# An antibody Fv against ribonuclease P protein component 4

The binder covered one face of a helix near the target's N-terminus, an adjoining loop and the short helix after it, and reached toward the strands beyond. This surface, a mix of charged and hydrophobic side chains, belongs to ribonuclease P protein component 4 from an unclassified Candidatus Micrarchaeota archaeon.

Target sequence: MKRGNQPGSDEIARGRVERLLELAVETYGRDPELAGKYVARARKIAQKHRFSISSKLYCKKCGVPRIPGRTVRVRIKSQTLLYTCLSCNNVKKYSYSSKKTKG

Starting Fv: VH: QVQLVQSGAEVKKPGASVKVSCKASGYNIEVYAINWVRQATGQGLEWMGGMATLLVQIGYAQKFQGRVTMTTNTAISTAYMELSSLRSEDTAVYYCVRSSIFYEKGDGPNALDPWGQGTLVTVSS VL: QSVLTQPPSASGTPGQRVTISCSGSSSILGRSPVSWYQQLPGTAPKLLIYSDNKRASGVPDRFSGSKSGTSASLAIGGLQSEDEADYYCAAEEDPDYPGWVFGGGTRLTVL

A model of the two together, with the target as the first chain:
């Protein structure tokens, strides 16, 4: 019986986090509450394994997955991404290419 | 079983364009990034660009800026890369490859996986 | 020239251990995890190692990775003839913008 606990544990957790976030996006239209639960579960698993889930993937205020045109409005102004949650109207700003080399 | 299946080989003349397709199965193409990487015969891997729909991000390598366009059709789970103004040095195998968008980049388990089987594009006069 | 530097070739005999290096700047390898890819002749690359030292599913435990500072290393123990391939390191280039950089590749020959 083999126990590669740490490498296998992190790989399994990565798969679970990604599957839950994918399901949250797919589920939102028919069951927004369940979609929010999928996000919450993914965040808990990621925290345990010290993965830093991107804050662009969900609304930190109300927990819904961010789906452009359905749960979030995204605007690009110069070097700023403006995320407006369509569920709770929370606004979040992110740098966009502020430190990147011109491509 | 997550898979990327690419369109078939193409032969083009200099100055033409090529559009390579990449059909995803076993996952939702909207929630992952698609990257395009090419490899000339006997040469290394060269990242061309990538697209992440949920992050509203597209990036092209500077070398291909102005010649490459990457798009998706999420209804049929297919990503596309179009390269215009082809030259003989564009002869290469072109790969699509998935990457995660779920993590902050500095400390997340991001990787390029899986890869499509590759599409040979031959540009000859 | 590649942003990540690898030796162009490496060799070993069956049963030996071989190491392939990958070096880069602190702005890339000091800030980004490294991943390693195997490309067998005539095939697409395949993920071996992610997050510096974690094996992908189905990768034998004789493959291992490490990173210290701006230098990363892939080690292949118990070398087998089927390990003859090209090996690439890769990392994400920018924390906020899409971009991957590859090493130039190392052609491993099994003698």
């Amino acid at each position: 019986m083999k126990r590669g606990n740490q490498p296998g544990s992190d790989e399994i957790a990565r798969g679970r986090v990604e599957r839950l976030l994918e399901l949250a996006v797919e589920t939102y239209g028919r069951d927004p509450e369940l979609a929010g639960k999928y996000v919450a579960r993914a965040r808990k698993i990621a925290q345990k394994h010290r993965f830093s889930i991107s804050s662009k993937l969900y609304c930190k205020k109300c927990g819904v997955p961010r789906i452009p045109g359905r749960t979030v409005r995204v605007r690009i102004k110069s070097q700023t991404l403006l995320y407006t949650c369509l569920s709770c109207n929370n606004v979040k700003k992110y740098s966009y290419s502020s430190k990147k080399t011109k491509g | 079983q997550v898979q990327l299946v690419q369109s078939g080989a193409e032969v083009k003349k200099p100055g033409a364009s090529v559009k390579v397709s990449c059909k995803a199965s076993g996952y939702n193409i909207e929630v992952y990034a698609i990257n395009w990487v090419r490899q000339a015969t006997g040469q290394g891997l060269e990242w061309m660009g990538g697209m992440a729909t949920l992050l509203v991000q597209i990036g092209y390598a500077q070398k291909f800026q102005g010649r490459v366009t990457m798009t998706t059709n999420t209804a049929i789970s297919t990503a596309y890369m179009e390269l215009s103004s082809l030259r003989s040095e564009d002869t290469a195998v072109y790969y699509c490859v998935r990457s995660s968008i779920f993590y902050e980049k500095g400390d997340g388990p991001n990787a390029l996986d899986p890869w499509g089987q590759g599409t040979l594009v031959t540009v000859s006069s | 020239q590649s942003v990540l530097t690898q030796p162009p070739s490496a060799s070993g005999t069956p049963g030996q251990r071989v190491t392939i290096s990958c070096s880069g700047s602190s702005s890339i390898l000091g800030r980004s995890p490294v991943s390693w890819y195997q490309q067998l002749p005539g095939t697409a690359p395949k993920l071996l190692i992610y997050s510096d030292n974690k094996r992908a599913s189905g990768v034998p435990d004789r493959f291992s990775g490490s990173k210290s500072g701006t230098s990363a290393s892939l080690a292949i123990g118990g070398l087998q003839s089927e390990d003859e391939a090209d090996y690439y390191c890769a990392a994400e280039e920018d924390p906020d913008y899409p971009g991957w950089v590859f090493g130039g590749g190392t052609r491993l020959t099994v003698l």

Binder residues carry H: for the heavy chain or L: for the light chain, target residues have no prefix, and numbering is sequential along each chain. Every structure and outcome here was computed, and none was measured in an assay. Each trial made one substitution in the working design, the best so far, and was compared with it.

## The heavy-chain rim and the light chain

Trial 1 made H:L55P in CDR-H2, a variant one would expect to bind more weakly than the starting design. Leucine had rested against K56, and proline touched L57 and Y83 as well. Elsewhere, H:E104 and H:D107 gained hydrogen bonds, while H:N28 and H:P109 lost theirs to E22 and R14. Proline restricts the backbone, which may have outweighed its wider contact.

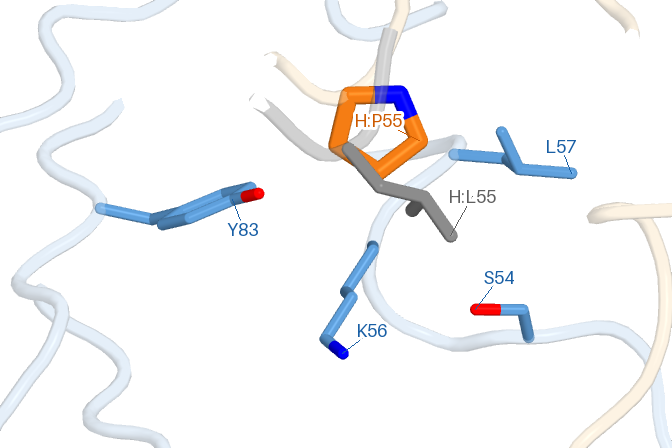
H:L55P near S54, K56, L57 and Y83, with the old side chain in gray, the new one in orange and target residues in blue. Throughout, dashed lines are the polar contacts of just the one model drawn; the text follows the consensus of the predictions, so the two can differ.

With H:Y27I in CDR-H1, trial 2, the predicted interaction was weakened. Both side chains only grazed E22, but H:N28 lost its hydrogen bond to E26 and H:Y32 its packing against E18. The tyrosine probably helped by holding the loop in shape.

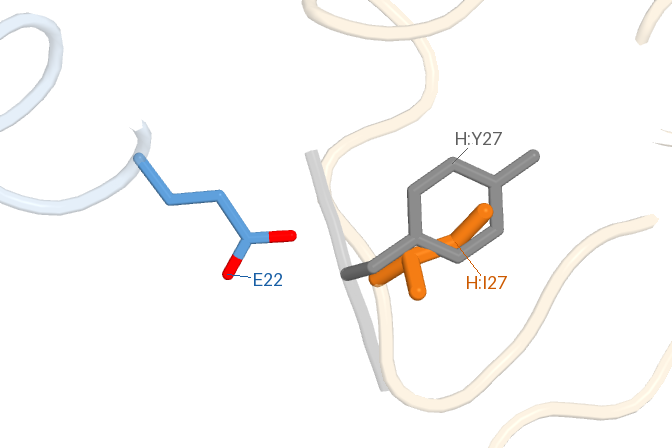
H:Y27I beside target E22.

In trial 3, L:K54H in CDR-L2 left the Fv an about equally good binder in the model. Lysine had formed a salt bridge with D10, whereas histidine made no lasting contact, and L:S57 also lost its hydrogen bond to E11. These peripheral polar contacts apparently contributed little.

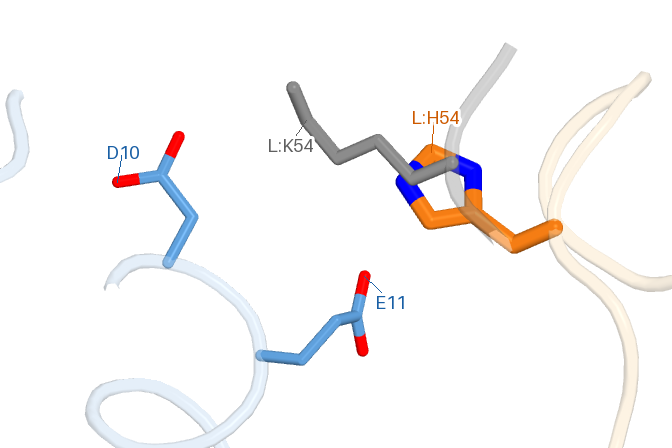
L:K54H near target D10 and E11.

Predicted binding for L:D94E in CDR-L3, trial 4, was likely level with that of the working design. Neither acid held a steady contact with the target, and small gains and losses elsewhere seemed to cancel. The starting sequence remained the working design.

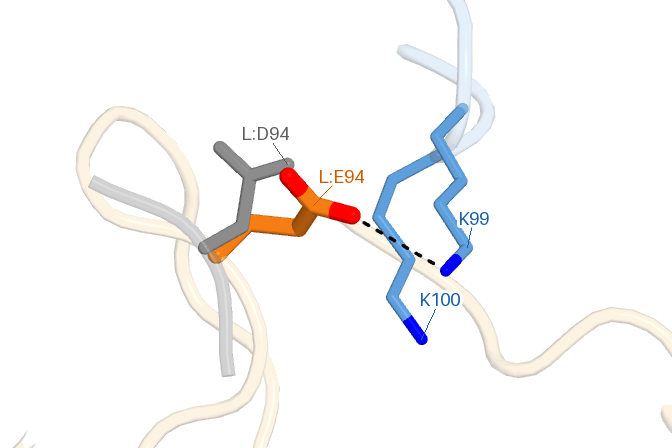
L:D94E with target K99 and K100.

## CDR-H3 and CDR-L2 along the helix

One would expect H:F102N, the CDR-H3 substitution of trial 5, to bind far more weakly. Phenylalanine had lain against E18, L21 and L57, its backbone hydrogen-bonded to that of S54. The variant could not be placed reliably on the target, so its contacts were unknown. A small polar amide was presumably a poor partner for the two leucines.

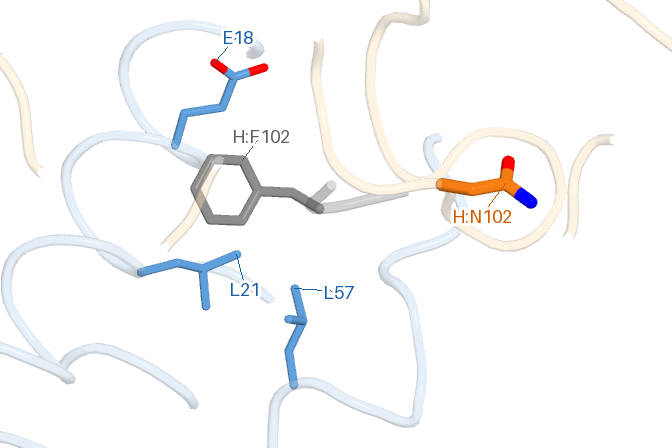
H:F102N laid onto the earlier design's pose, with target E18, L21 and L57.

In trial 6, H:Y103R weakened the modelled interaction. Tyrosine had packed against R14, V17, E18 and F51 and hydrogen-bonded to E18 and the R14 backbone. Arginine merely brushed S52 and S54, the Fv shifted, and H:F102 and H:E104 lost their backbone bonds to the target loop. Although E18 offered an opposite charge, the site seemed to need a ring.

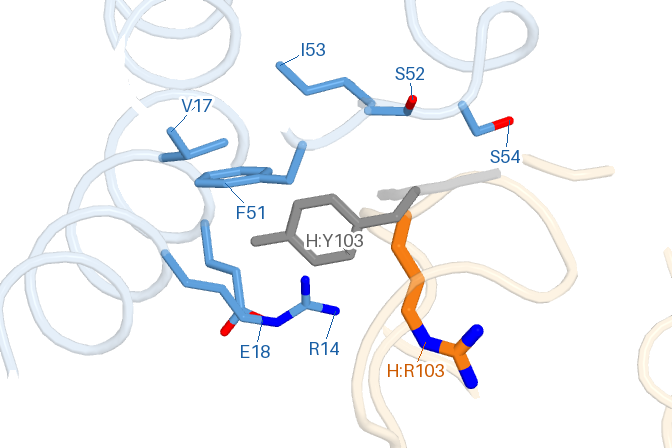
H:Y103R among target R14, V17, E18 and F51 to S54.

L:R55H in CDR-L2, trial 7, left predicted affinity about where it was. Old and new side chains both skimmed P7 and E11. The L:S57 hydrogen bond to E11 disappeared again without evident cost, and the working design stayed as it was.

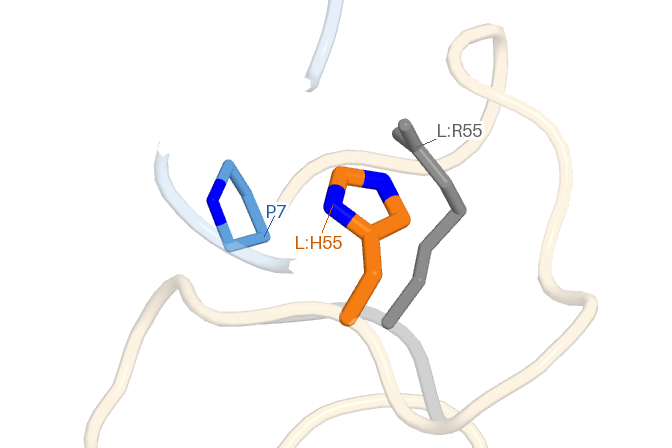
L:R55H near target P7.

## CDR-H1 on the helix

For H:V31F, trial 8, predicted binding was likely better than that of the working design. Phenylalanine covered E22 and V25, as valine had, but the Fv settled differently. H:E104 gained a hydrogen bond to S55 and L:D96 reached Y94, while H:N28 let go of E22 and E26. The broad ring may have fitted better over V25 and the aliphatic part of E22. This variant became the working design.

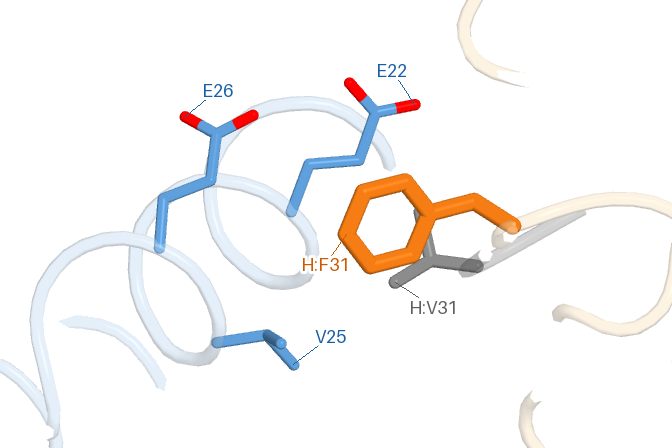
H:V31F against target E22, V25 and E26.

Trial 9 put leucine at the same position, H:F31L, and one would expect it to bind more weakly than the phenylalanine version. It still touched E22 and V25, and H:Y32 gained a hydrogen bond to E22, but L:D96 left Y94. The local contacts did not explain the drop, which suggested that size or flatness mattered beyond hydrophobicity.

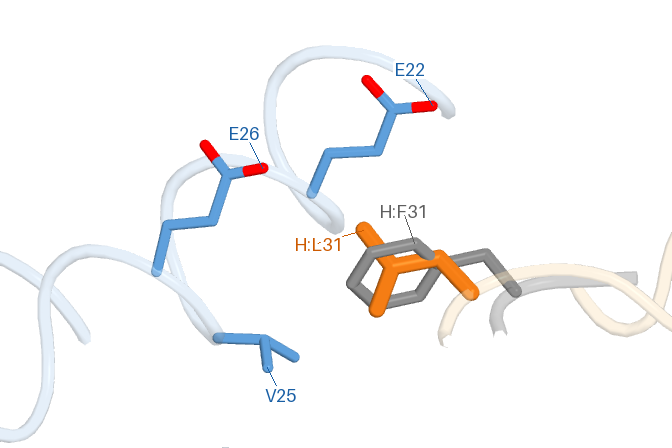
H:F31L against target E22, V25 and E26.

## CDR-H3 between helix and loop

In the H:F102L variant of trial 10, the computed interaction was weakened. Phenylalanine now spanned E18, L21, E22 and L57, whereas leucine kept only E18 and the backbone bond to S54. The binder moved, and H:Y103 lost its packing against E18 and its bond to the R14 backbone. Leucine appeared too small to bridge the two helices.

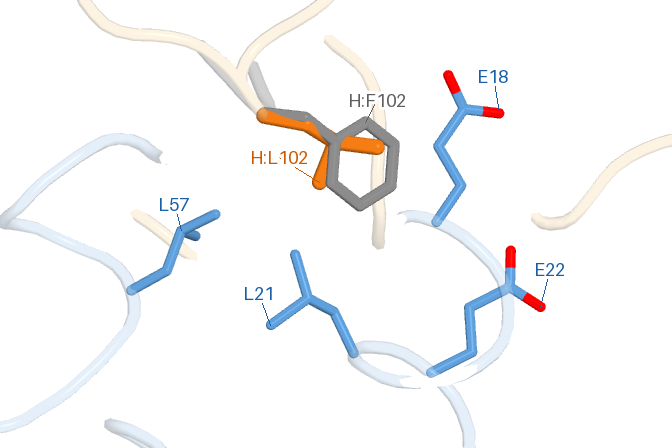
H:F102L with target E18, L21, E22 and L57.

H:Y103W, trial 11, made the Fv a far stronger binder in the prediction. Tryptophan kept tyrosine's packing against R14, E18 and F51 and a hydrogen bond to E18, and added V17, S52 and I53. The larger indole probably filled the space between helix and loop more completely while still offering a hydrogen-bond donor. The bond to the R14 backbone went, as did that from H:Y32 to E18, while L:D94 gained contact with Y96 and S97. The substitution was carried forward alongside H:V31F.

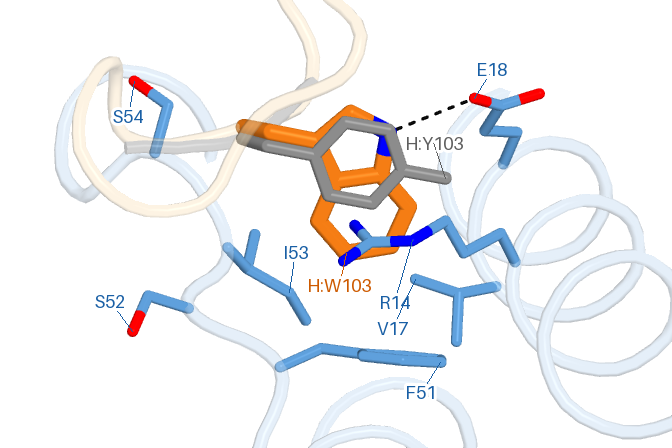
H:Y103W among target R14, V17, E18 and F51 to S54.

## CDR-L1 and the heavy-chain loops

With L:S27D in CDR-L1, trial 12, predicted binding was likely about equal to that of the working design. Neither serine nor aspartate engaged the target steadily, so the added charge apparently found no partner.

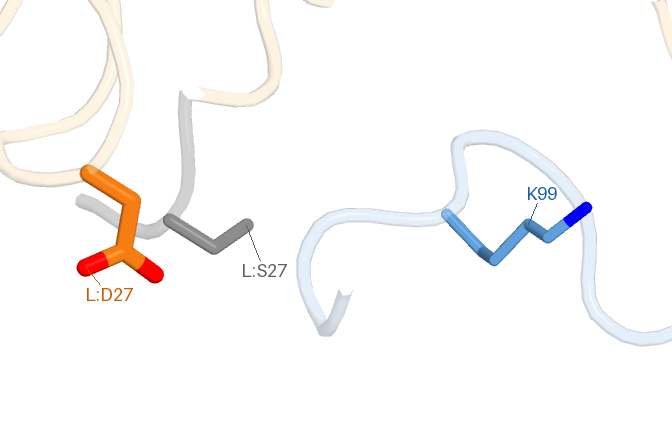
L:S27D with target K99.

One would expect H:F31I, trial 13, to bind far more weakly. The ring by now reached E26 as well as E22 and V25, and isoleucine lost that extra contact. The Fv shifted, and despite some new contacts elsewhere, H:F102 left E22 and L:D94 left Y96 and S97. Valine, leucine and isoleucine had each fallen short of phenylalanine, pointing to a preference for an aromatic ring.

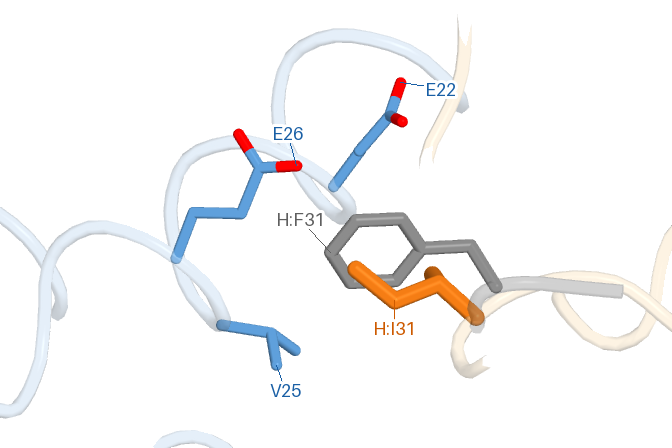
H:F31I against target E22, V25 and E26.

In trial 14, H:D107W in CDR-H3 greatly weakened the predicted interaction. Aspartate had tied helix to loop through a salt bridge and a backbone hydrogen bond with R14, plus a bond to the S52 backbone. Tryptophan kept only packing against S52, the binding position changed, and contacts with V74, Y96 and S97 were lost. Bulk seemed no replacement for a compact carboxylate here.

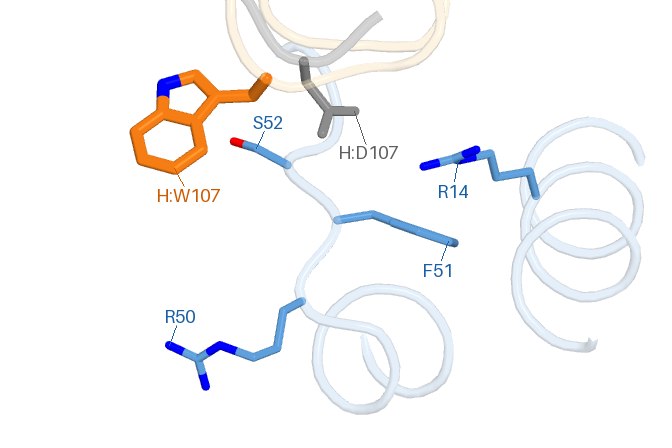
H:D107W near target R14, R50, F51 and S52.

Trial 15 repeated H:F102L, now beside H:W103, and again left a weaker binder in the model. Leucine held E18, L57 and the S54 backbone bond, but missed L21 and E22. H:W103 lost its hold on E18, and new contacts from H:F31 and H:Y32 evidently did not compensate. The phenylalanine stayed.

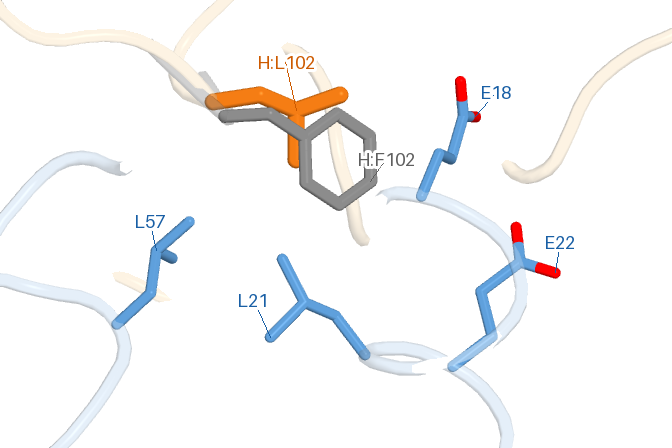
H:F102L in the H:W103 background, with target E18, L21, E22 and L57.

## What the target wants from a binder

The best design overall was H:V31F/H:Y103W, predicted to bind far better than the start and modelled with a confident interface.

Final Fv: VH: QVQLVQSGAEVKKPGASVKVSCKASGYNIEFYAINWVRQATGQGLEWMGGMATLLVQIGYAQKFQGRVTMTTNTAISTAYMELSSLRSEDTAVYYCVRSSIFWEKGDGPNALDPWGQGTLVTVSS VL: QSVLTQPPSASGTPGQRVTISCSGSSSILGRSPVSWYQQLPGTAPKLLIYSDNKRASGVPDRFSGSKSGTSASLAIGGLQSEDEADYYCAAEEDPDYPGWVFGGGTRLTVL

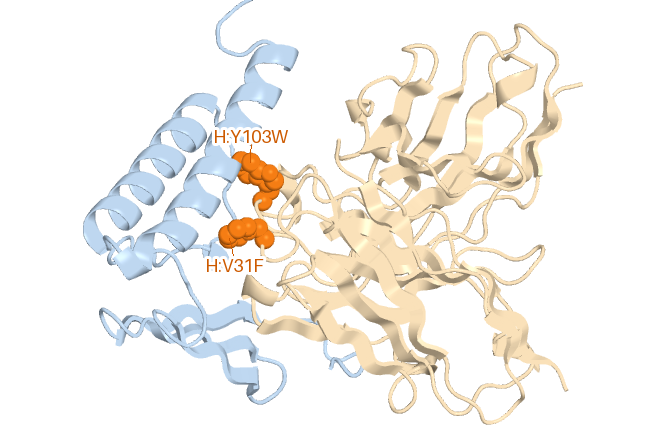
The whole final complex, with the target in pale blue, the binder in pale orange and the side chains that differ from the start as orange spheres.

The predictions favored three aromatic side chains along the target helix: tryptophan at H:103 between V17, F51 and I53, phenylalanine at H:102 across L21 and L57, and phenylalanine at H:31 over E22, V25 and E26. They also favored keeping aspartate at H:107, paired with R14. The backbones of H:F102 and H:E104 bonded to S54 and S52, while CDR-H2 and CDR-L3 extended the interface toward the strands. The light-chain substitutions tried made little predicted difference.

The changes to avoid, by these predictions, were aliphatic side chains at H:31, leucine and especially asparagine at H:102, arginine at H:103 and tryptophan at H:107. Proline at H:55 and isoleucine at H:27 were also disfavored, probably because they disturbed the loops that present the contacting residues.